Designing an antibody Fv against a bacterial KaiB domain-containing protein

The starting design is an antibody Fv set against the helices and strands of a bacterial KaiB domain-containing protein. All structures and binding outcomes here are computed, not measured.

Target: MFQLRLYVAGQTQRSRDAMRDLSALLEATMAGRYSLVIVDVLKEPEQAREYDVFATPTLVKSNPPPVRKVVGNFRDPERVLAGLGMRP

Starting design: VH: QVQLVESGGGVVQPGRSLRLSCAASGFTIDDYSVHWVRQAPGKGLEWVALIFFFFDLKYYADSVKGRFTISRDNSKNTVYLQVNTLRAEDTALYYCARDNLRNRISTDPYFEYWGQGTLVTVSS VL: QSVLTQPPSVSAAPGQMVTISCSGSSSKVGLGGVSWYQHLPGTAPKLLIYDANKRPSGIPDRFSGSKSGTSVTLGITGLQTGDEADYYCGTKDSGSRGYVFGGGTKLTVL

Modelled complex:
């Protein structure tokens, strides 16, 4: 079970695109094997400190170890999987 | 103090439309996702639709896709379900239910808070 | 698309215990949190169990949940006539990206 957190800042087109692209990737590669929590840091800014999130959107894989982060966007599935330490 | 109140049900002919409302109090729909669940007479619970607190992200059961539209008006703290092209099988008691996580969307939803339901009867 | 299978009915006498099973495909039930709901006539559904085995505040400990492989079970001990209801399991449905309920189990207390 992969445990993932997506940090976004408000309800922007950038946040919507991040959610759309990430959802497609996770269902294509990890269907039934992941848990995702999406956090709006404008509403819960203290949540960003747990994993030292300083930019949005940021994807964090908190489990399995080690903790990995992917920052910016999720349009390229290979870049995201590599950033999480995952190989096809 | 968390409360959900559905309204807008009624008796309508096949092919007609209704708009159901889910008025929330004790929390804001800016912070929580809301689902619709229905129960036809003599049948079990059927999940219908959800709108995430985050944007226009929406999902529908296959049985209603293309005919039902979920929406929200944050200024009225209300979620809507537009039920179009109604069929006899859409006759049901319609509940709204709040996803349990505040300011988060989880892949493991569960529903502690429900309304009492609004009845839609489709008959000629 | 996802199907959660429950027995259509169970029964037992007051004071006894019952279990209600809920099963689906291994990839869907084994990976998602499962919740149980009590539905009494004329009322809204009531959450009994979430995350397979956790009770919300106000639910007595005679209601319990467990998970084994691809199956989950609701246990009810010390049956009371007021426990006569329909019981539903529910979980995330990866197909619709929403939710799915089991077909329901009618509990009769004889």
């Amino acid at each position: 079970m992969f445990q993932l957190r997506l940090y976004v800042a408000g309800q922007t087109q950038r946040s919507r695109d991040a959610m759309r692209d990430l959802s497609a990737l996770l269902e294509a590669t990890m269907a039934g094997r992941y848990s995702l929590v999406i956090v709006d840091v404008l509403k819960e800014p203290e949540q960003a400190r747990e994993y030292d999130v300083f930019a949005t959107p940021t994807l964090v894989k908190s489990n399995p170890p080690p903790v990995r982060k992917v920052v910016g966007n999720f349009r390229d599935p290979e870049r995201v999987l590599a950033g999480l330490g995952m190989r096809p | 103090q968390v409360q959900l109140v559905e309204s807008g049900g009624g008796v309508v002919q096949p092919g007609r439309s209704l708009r159901l409302s889910c008025a929330a109090s004790g929390f804001t729909i800016d912070d929580y996702s809301v689902h619709w669940v229905r129960q036809a007479p003599g049948k079990g619970l059927e999940w219908v639709a959800l709108i995430f607190f985050f944007f226009d992200l929406k999902y529908y059961a296959d049985s209603v896709k293309g005919r039902f539209t979920i929406s929200r008006d944050n200024s009225k703290n209300t979620v809507y379900l537009q039920v179009n092209t109604l069929r006899a099988e859409d006759t049901a008691l319609y509940y709204c239910a709040r996803d349990n996580l505040r300011n988060r969307i989880s892949t493991d939803p569960y529903f502690e808070y429900w309304g009492q339901g609004t009845l839609v009867t489709v008959s000629s | 698309q996802s199907v959660l299978t429950q027995p259509p009915s169970v029964s037992a006498a007051p004071g006894q215990m019952v279990t209600i099973s809920c099963s689906g495909s291994s990839s869907k039930v084994g990976l998602g949190g499962v919740s149980w709901y009590q539905h009494l006539p004329g009322t809204a559904p009531k959450l009994l169990i979430y995350d397979a085995n956790k009770r919300p505040s106000g639910i007595p400990d005679r209601f319990s949940g467990s998970k084994s492989g691809t199956s989950v079970t609701l246990g009810i001990t010390g049956l009371q006539t007021g426990d006569e209801a329909d019981y539903y399991c529910g979980t995330k449905d990866s197909g619709s990206r929403g939710y799915v309920f089991g077909g329901g189990t009618k509990l009769t207390v004889l």

Numbering runs sequentially along each chain. In CDR-H2, heavy-chain Phe54, Phe55 and Leu57 cover target Val8, Gln11, Thr12, Ser15, Arg16 and Met19, with a backbone hydrogen bond linking Phe55 and Gln11. In CDR-H3, heavy-chain Arg104 and Thr107 meet target strand residues Val37 and Tyr34. Light-chain Lys92 forms a salt bridge with target Glu27. Each mutant is compared with its parent, the best design so far.

1. Q: Is predicted binding lower or higher after heavy-chain Arg102 to Ile and Asn103 to Pro?

A: Much lower, so the parent stays. Arg102 has no stable contact, Asn103 only grazes target Ile38 and Glu44, and the mutant cannot be placed reliably. Proline lacks a backbone NH and may hinder pairing with the target strand, though either replacement could be responsible.

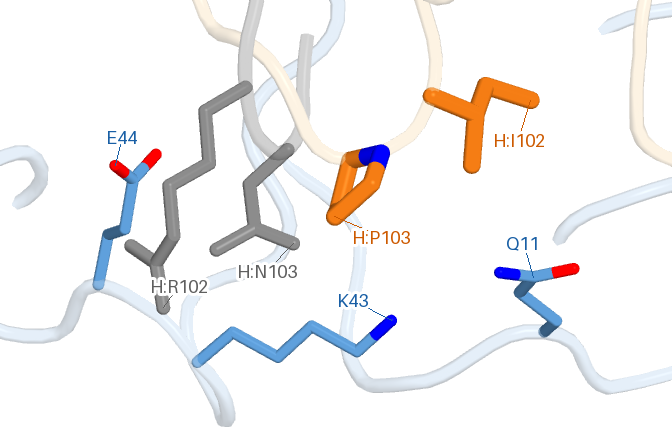
Heavy-chain Arg102 to Ile and Asn103 to Pro near target Gln11, Lys43 and Glu44, with old side chains gray, new ones orange and target residues blue. In every panel, a dashed line is a polar contact in that particular model; a bond that most other predictions lack is treated as absent in the text.

2. Q: True or false: with heavy-chain Leu57 to Asp and light-chain Ser94 to Tyr and Ser96 to Thr, the mutant is predicted to bind less tightly than the parent.

A: False; modelled binding is roughly equal, and the parent stays. Position 57 trades nonpolar contact with target Met19 for a salt bridge to Arg16. Tyr94 rests against target Glu27, which serine only brushes, while position 96 remains unengaged.

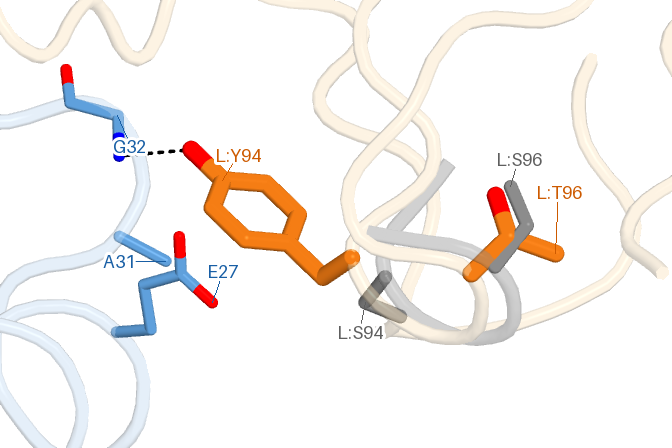
Light-chain Ser94 to Tyr and Ser96 to Thr near target Glu27 and Ala31, with the old binder overlaid on the new pose.

3. Q: Is it correct that heavy-chain Asp31 to Met, Phe55 to Met and Thr107 to Leu outperform the parent in predicted binding?

A: Incorrect; the mutant underperforms and is dropped. Its placement is uncertain. Asp31 has no regular partner and Thr107 meets target Tyr34, but the broad contact of Phe55 with target Gln11, Thr12, Ser15 and Arg16 makes that ring the likeliest loss.

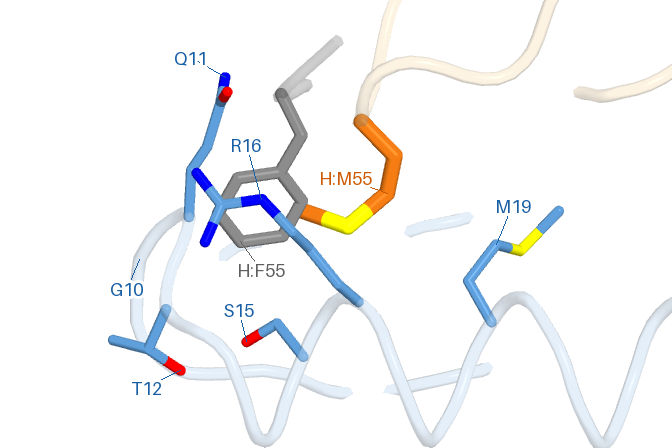
Heavy-chain Phe55 to Met beside target Gln11, Ser15, Arg16 and Met19.

4. Q: Would heavy-chain Ser106 to Glu and light-chain Ser27 to Asn help or hurt the modelled interaction?

A: Neither, really, so the parent stays. Neither serine engages the target, and of the replacements only Glu106 skims it, at Ser35. Light-chain Arg97 gains contact with target Glu27, while heavy-chain Phe55 loses its hydrogen bond.

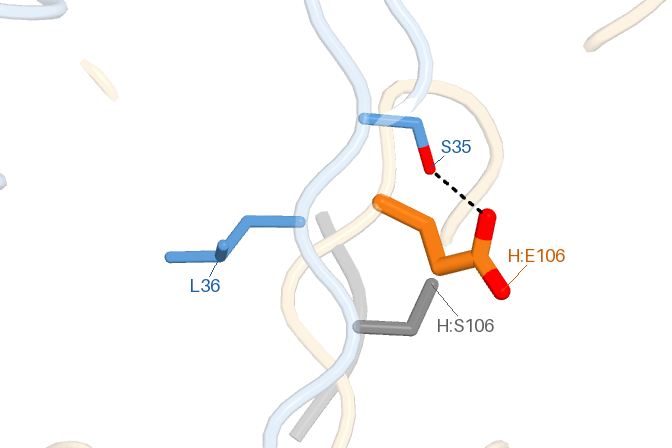
Heavy-chain Ser106 to Glu near target Ser35 and Leu36.

5. Q: Could you tell me whether heavy-chain Phe54 to Arg and Thr107 to Val, with light-chain Leu31 to Pro, lose or gain predicted affinity?

A: They lose it and are dropped. No dependable pose emerges. Phe54 lies against target Val8, Gln11 and Ser15, where a charged arginine may fit poorly. The changes at Thr107, beside target Tyr34, and the noncontacting Leu31 could also contribute.

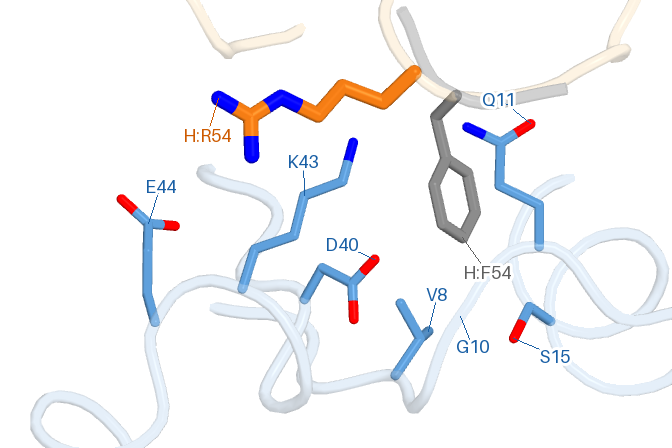
Heavy-chain Phe54 to Arg near target Val8, Gln11, Asp40 and Lys43.

6. Q: I'm curious: do heavy-chain Leu57 to Arg and Ser106 to Tyr leave the target bound more firmly in the prediction?

A: No, less firmly, and the parent stays. The mutant's position is unresolved. Arginine replaces a leucine touching target Met19 and might be repelled by nearby Arg16, while tyrosine adds bulk where serine makes no contact.

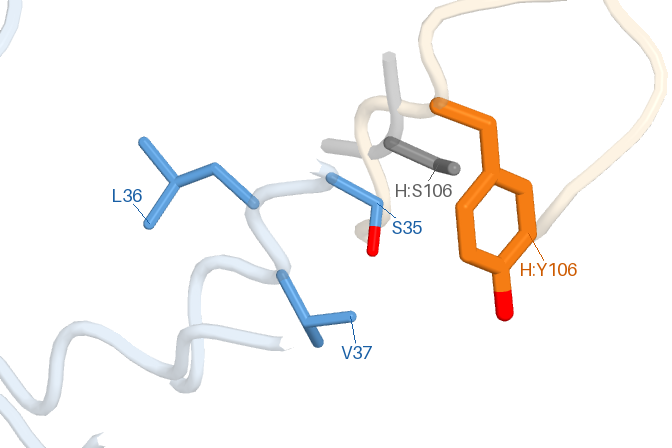
Heavy-chain Ser106 to Tyr beside target Ser35, Leu36 and Val37.

7. Q: Is predicted binding lower or higher after heavy-chain Phe54 to Met and Asn103 to Leu, with light-chain Ser96 to Thr?

A: Much higher, and this mutant becomes the parent. Leu103 makes a backbone-to-backbone hydrogen bond with target Ile38, which asparagine only grazes. Met54 keeps target Gln11 and exchanges Val8 and Ser15 for Ile38. Heavy-chain Phe55 also reaches Ile38, and Phe52 meets target Met19; Thr96 stays clear. Strand pairing beside a nonpolar cluster plausibly explains the gain, though no replacement is tested alone.

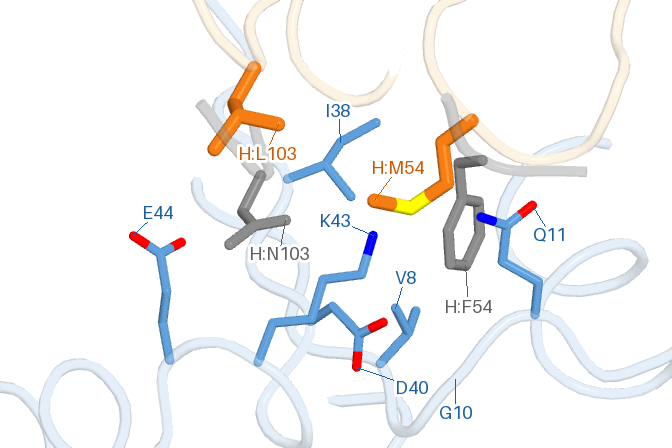
Heavy-chain Phe54 to Met and Asn103 to Leu around target Gln11, Ile38 and Asp40.

8. Q: True or false: with heavy-chain Asp30 to Ser and Ser106 to Asp, the mutant is predicted to bind less tightly.

A: True, far less tightly, and it is dropped. It has no trustworthy pose. In the parent, Asp30 only brushes target Lys43 and Ser106 target Tyr34. Lost attraction to the lysine may matter, but such light contacts hardly explain the fall.

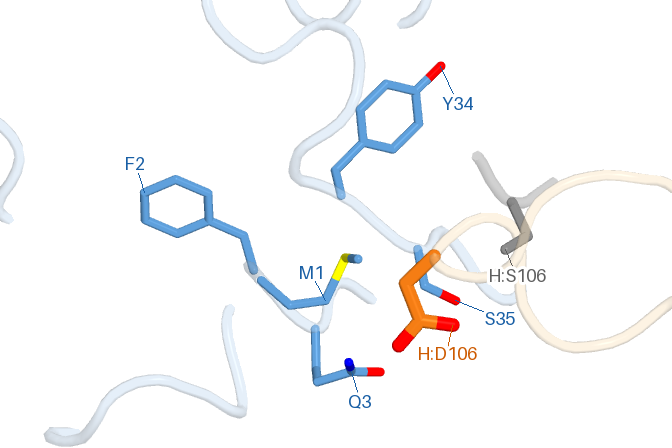
Heavy-chain Ser106 to Asp near target Tyr34 and Ser35, with the mutant overlaid on the parent's pose.

9. Q: Is it correct that heavy-chain Leu57 to Tyr, Leu103 to Tyr and Ser106 to Ala outperform the parent in predicted binding?

A: Incorrect; they underperform badly and are dropped. Tyr57 leaves a faint contact with target Met19 to lean on Arg16 and hydrogen-bond to its backbone. Tyr103 keeps the backbone bond to target Ile38, and Ala106 remains marginal. Heavy-chain Phe55 loses target Val8 and its bond to Gln11, so the added rings may displace their neighbors.

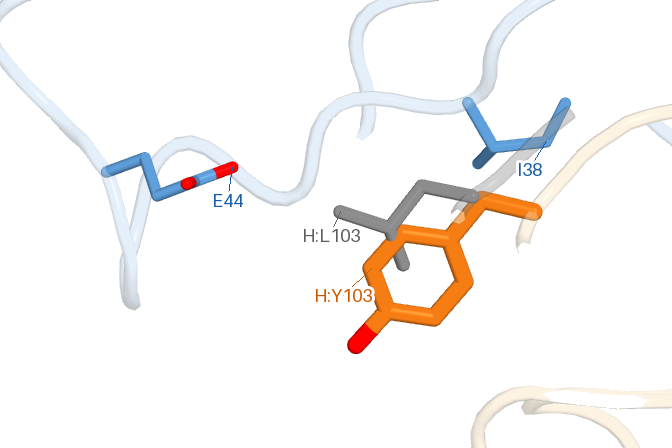
Heavy-chain Leu103 to Tyr beside target Ile38 and Glu44.

10. Q: Would heavy-chain Phe52 to Leu and Thr107 to Pro help or hurt the modelled interaction?

A: Help, and this mutant becomes the parent. Leu52 keeps target Met19 but gives up Ile38; Pro107 keeps target Gly32 and exchanges Tyr34 for Met1. Heavy-chain Asp30 now hydrogen-bonds to target Gln11, Leu57 reaches Arg20 and Ile105 meets Met19, although Phe55 lets go of Val8 and Gln11. A smaller side chain and a stiffer loop may together let the binder settle better.

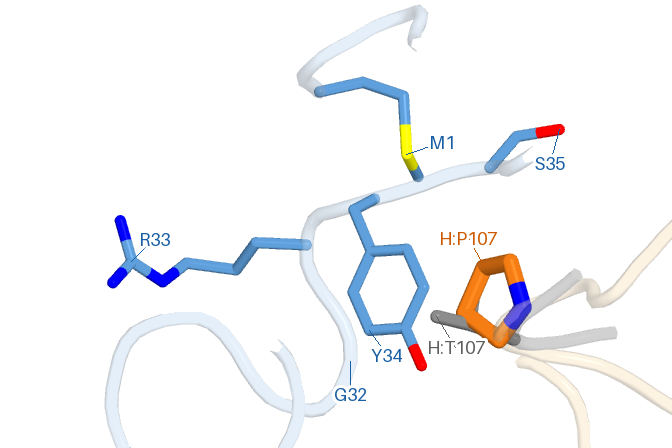
Heavy-chain Thr107 to Pro near target Met1, Gly32 and Tyr34.

11. Q: Could you tell me whether heavy-chain Leu57 to Asp and light-chain Leu31 to Ile lose or gain predicted affinity?

A: Neither, so the parent stays. Leucine 57 lies against target Met19 and Arg20, whereas aspartate only skims Arg20, and heavy-chain Ile105 also loses Met19. Light-chain position 31 stays unengaged. Position 57 again appears to tolerate a small acid, even without a salt bridge.

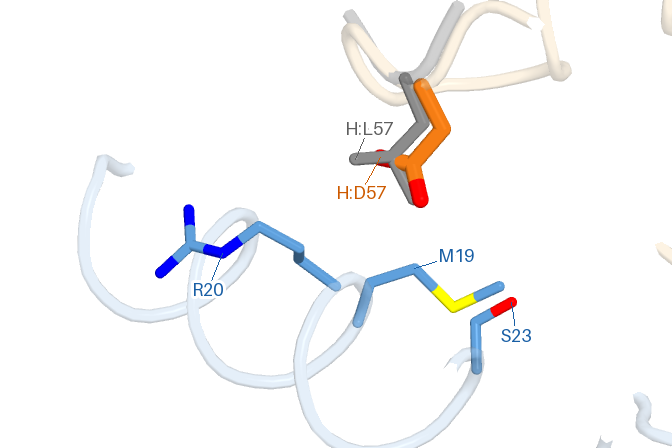
Heavy-chain Leu57 to Asp near target Met19, Arg20 and Ser23.

12. Q: I'm curious: do heavy-chain Asp30 to Gly and Ile105 to Glu leave the target bound more firmly in the prediction?

A: No, far less firmly, and the parent stays. The mutant cannot be positioned with confidence. Ile105 nestles among target Met19, Tyr34 and Leu36 and pairs with the Leu36 backbone, so a charge there is probably costly. Glycine also removes the side chain that hydrogen-bonds to target Gln11.

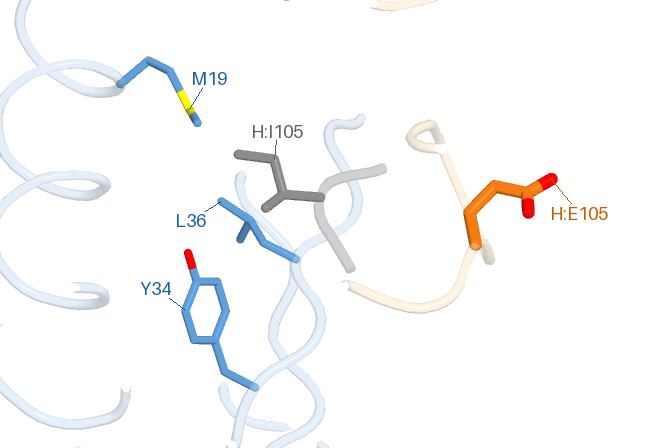
Heavy-chain Ile105 to Glu among target Met19, Tyr34 and Leu36, with the mutant overlaid on the parent's pose.

13. Q: Is predicted binding lower or higher after heavy-chain Leu103 to Met and Arg104 to Val?

A: Essentially the same, so the parent stays. Met103 retains the backbone bond to target Ile38 and adds packing there, while heavy-chain Met54 shifts from Ile38 to Asp40. Val104 touches target Val37 as arginine does, suggesting that the positive charge is dispensable.

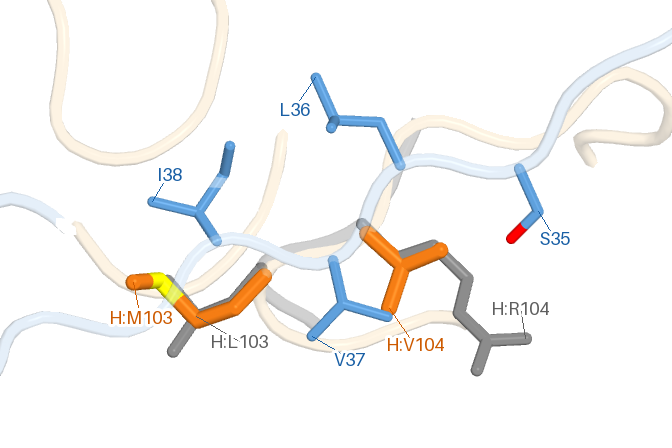
Heavy-chain Leu103 to Met and Arg104 to Val along target Val37 and Ile38.

14. Q: True or false: with heavy-chain Arg104 to Glu and light-chain Ser94 to Gly, the mutant is predicted to bind less tightly.

A: False; modelled binding is about equal, and the parent stays. Glu104 still rests on target Val37 despite the reversed charge, probably through its nonpolar stem. Gly94 gives up only faint contact with target Glu27 and Ala31.

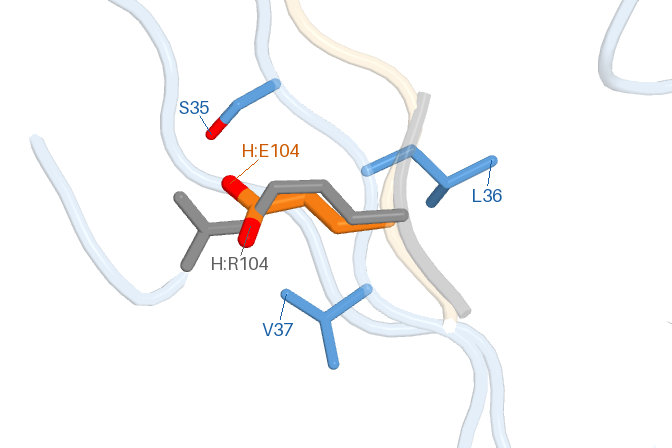
Heavy-chain Arg104 to Glu beside target Ser35, Leu36 and Val37.

15. Q: Is it correct that heavy-chain Asp30 to Gln and Arg104 to Phe outperform the parent in predicted binding?

A: Incorrect; they underperform and are dropped. Gln30 keeps the hydrogen bond to target Gln11, and Phe104 spreads from target Val37 onto Ser35 and Leu36, while heavy-chain Ile105 loses target Met19. The missing charge at 30 or the ring's bulk may be responsible; the contacts do not settle it.

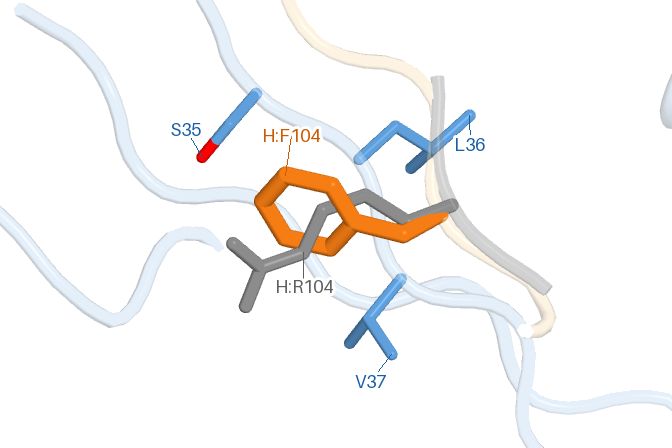
Heavy-chain Arg104 to Phe against target Ser35, Leu36 and Val37.

16. Q: Would heavy-chain Tyr59 to Leu and Ser106 to Asn, with light-chain Arg97 to Leu, help or hurt the modelled interaction?

A: Hurt, greatly, so the parent stays. Position 59 loses its slight touch on target Ser23, Asn106 remains peripheral, and heavy-chain Leu57 loses target Met19. Leu97 keeps target Glu27 but not Ala24. Removing a positive charge beside that glutamate is one plausible cause.

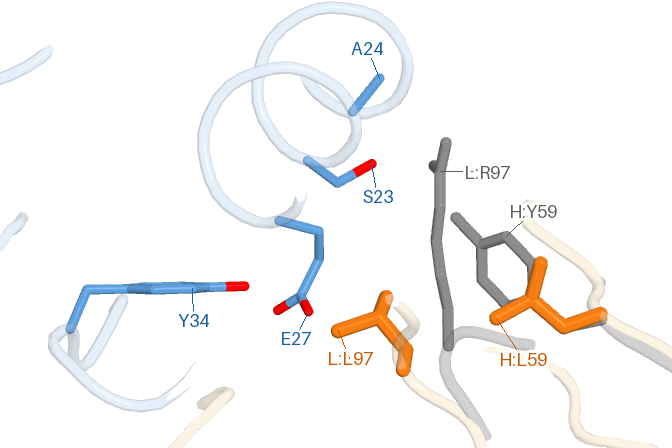
Light-chain Arg97 to Leu and heavy-chain Tyr59 to Leu near target Ser23, Ala24 and Glu27.

17. Q: Could you tell me whether heavy-chain Leu57 to Ile and Arg104 to Gly lose or gain predicted affinity?

A: They lose it and are dropped. Ile57 preserves the contacts with target Met19 and Arg20, but Gly104 scarcely reaches target Val37. Heavy-chain Ile105 loses Met19, although Tyr59 gains a hydrogen bond to target Ser23. Glycine may loosen the strand-pairing segment.

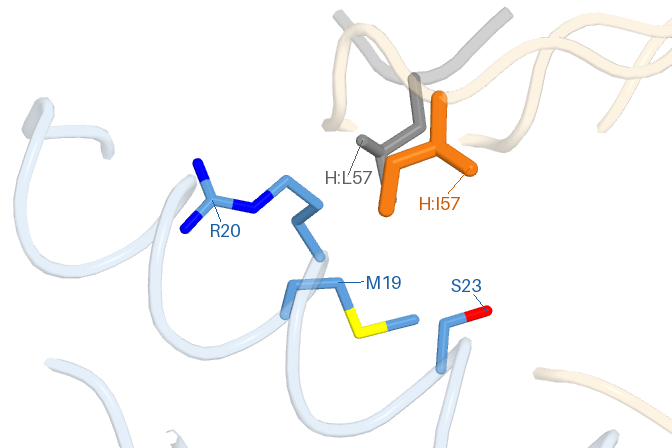
Heavy-chain Leu57 to Ile beside target Met19, Arg20 and Ser23.

18. Q: I'm curious: do heavy-chain Pro109 to Leu and light-chain Gly30 to Asn leave the target bound more firmly in the prediction?

A: Yes, more firmly, and both replacements are kept. Neither position has a lasting target contact before or after, but heavy-chain Asp30 gains a salt bridge with target Lys43. The effect is presumably indirect, perhaps through loop shape.

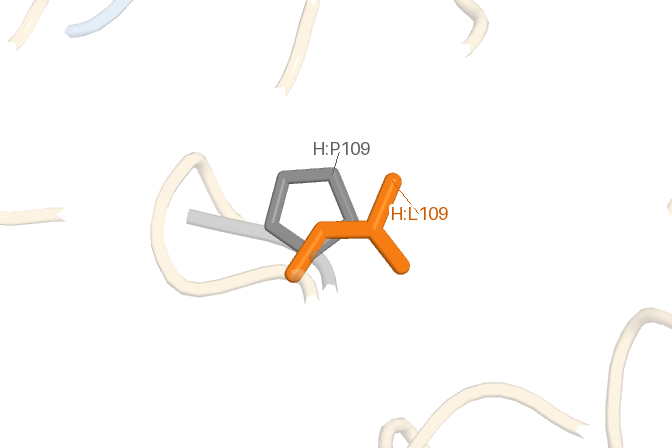
Heavy-chain Pro109 to Leu, with no target residue close enough to be drawn.

Mutant 18 is the best design overall and is predicted to bind far better than the start, with a confidently modelled interface. It carries heavy-chain Leu52, Met54, Leu103, Pro107 and Leu109, plus light-chain Asn30 and Thr96.

Final design: VH: QVQLVESGGGVVQPGRSLRLSCAASGFTIDDYSVHWVRQAPGKGLEWVALILFMFDLKYYADSVKGRFTISRDNSKNTVYLQVNTLRAEDTALYYCARDNLRLRISPDLYFEYWGQGTLVTVSS VL: QSVLTQPPSVSAAPGQMVTISCSGSSSKVNLGGVSWYQHLPGTAPKLLIYDANKRPSGIPDRFSGSKSGTSVTLGITGLQTGDEADYYCGTKDSGTRGYVFGGGTKLTVL

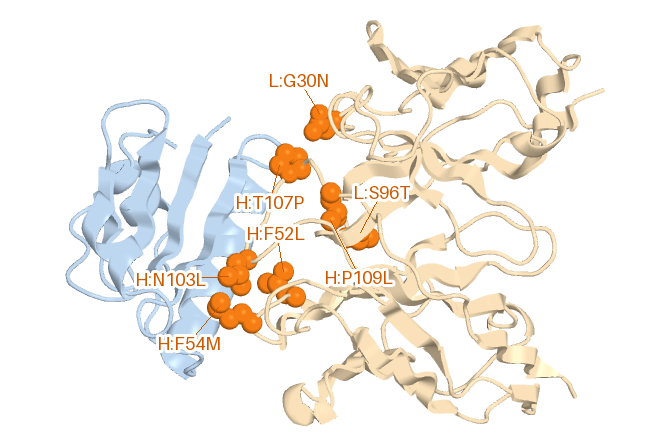
The whole final complex, with the target pale blue, the binder pale orange and side chains that differ from the start as orange spheres.

The predictions favor a binder that pairs with the target's strand and covers the adjoining nonpolar surface. Heavy-chain Leu103 and Ile105 make backbone bonds to target Ile38 and Leu36, with leucine or methionine suiting 103 and isoleucine filling the space by target Met19 and Tyr34. Between them, position 104 accepts arginine, valine or glutamate. Nonpolar heavy-chain Leu52, Phe53, Met54 and Phe55 cover target Met19 and Ile38, position 57 takes leucine or aspartate, and Pro107 meets target Met1 and Gly32.

Around this core, the models favor complementary charges: heavy-chain Asp30 by target Gln11 and Lys43, and light-chain Lys92 and Arg97 by target Glu27. They disfavor mutants that remove the charge at heavy-chain 30 or light-chain 97, replace heavy-chain Phe55, or put charge at heavy-chain 54 or 105, arginine or tyrosine at 57, proline or tyrosine at 103, or glycine or phenylalanine at 104. Each of these comes with other replacements, so the individual warnings remain inferences.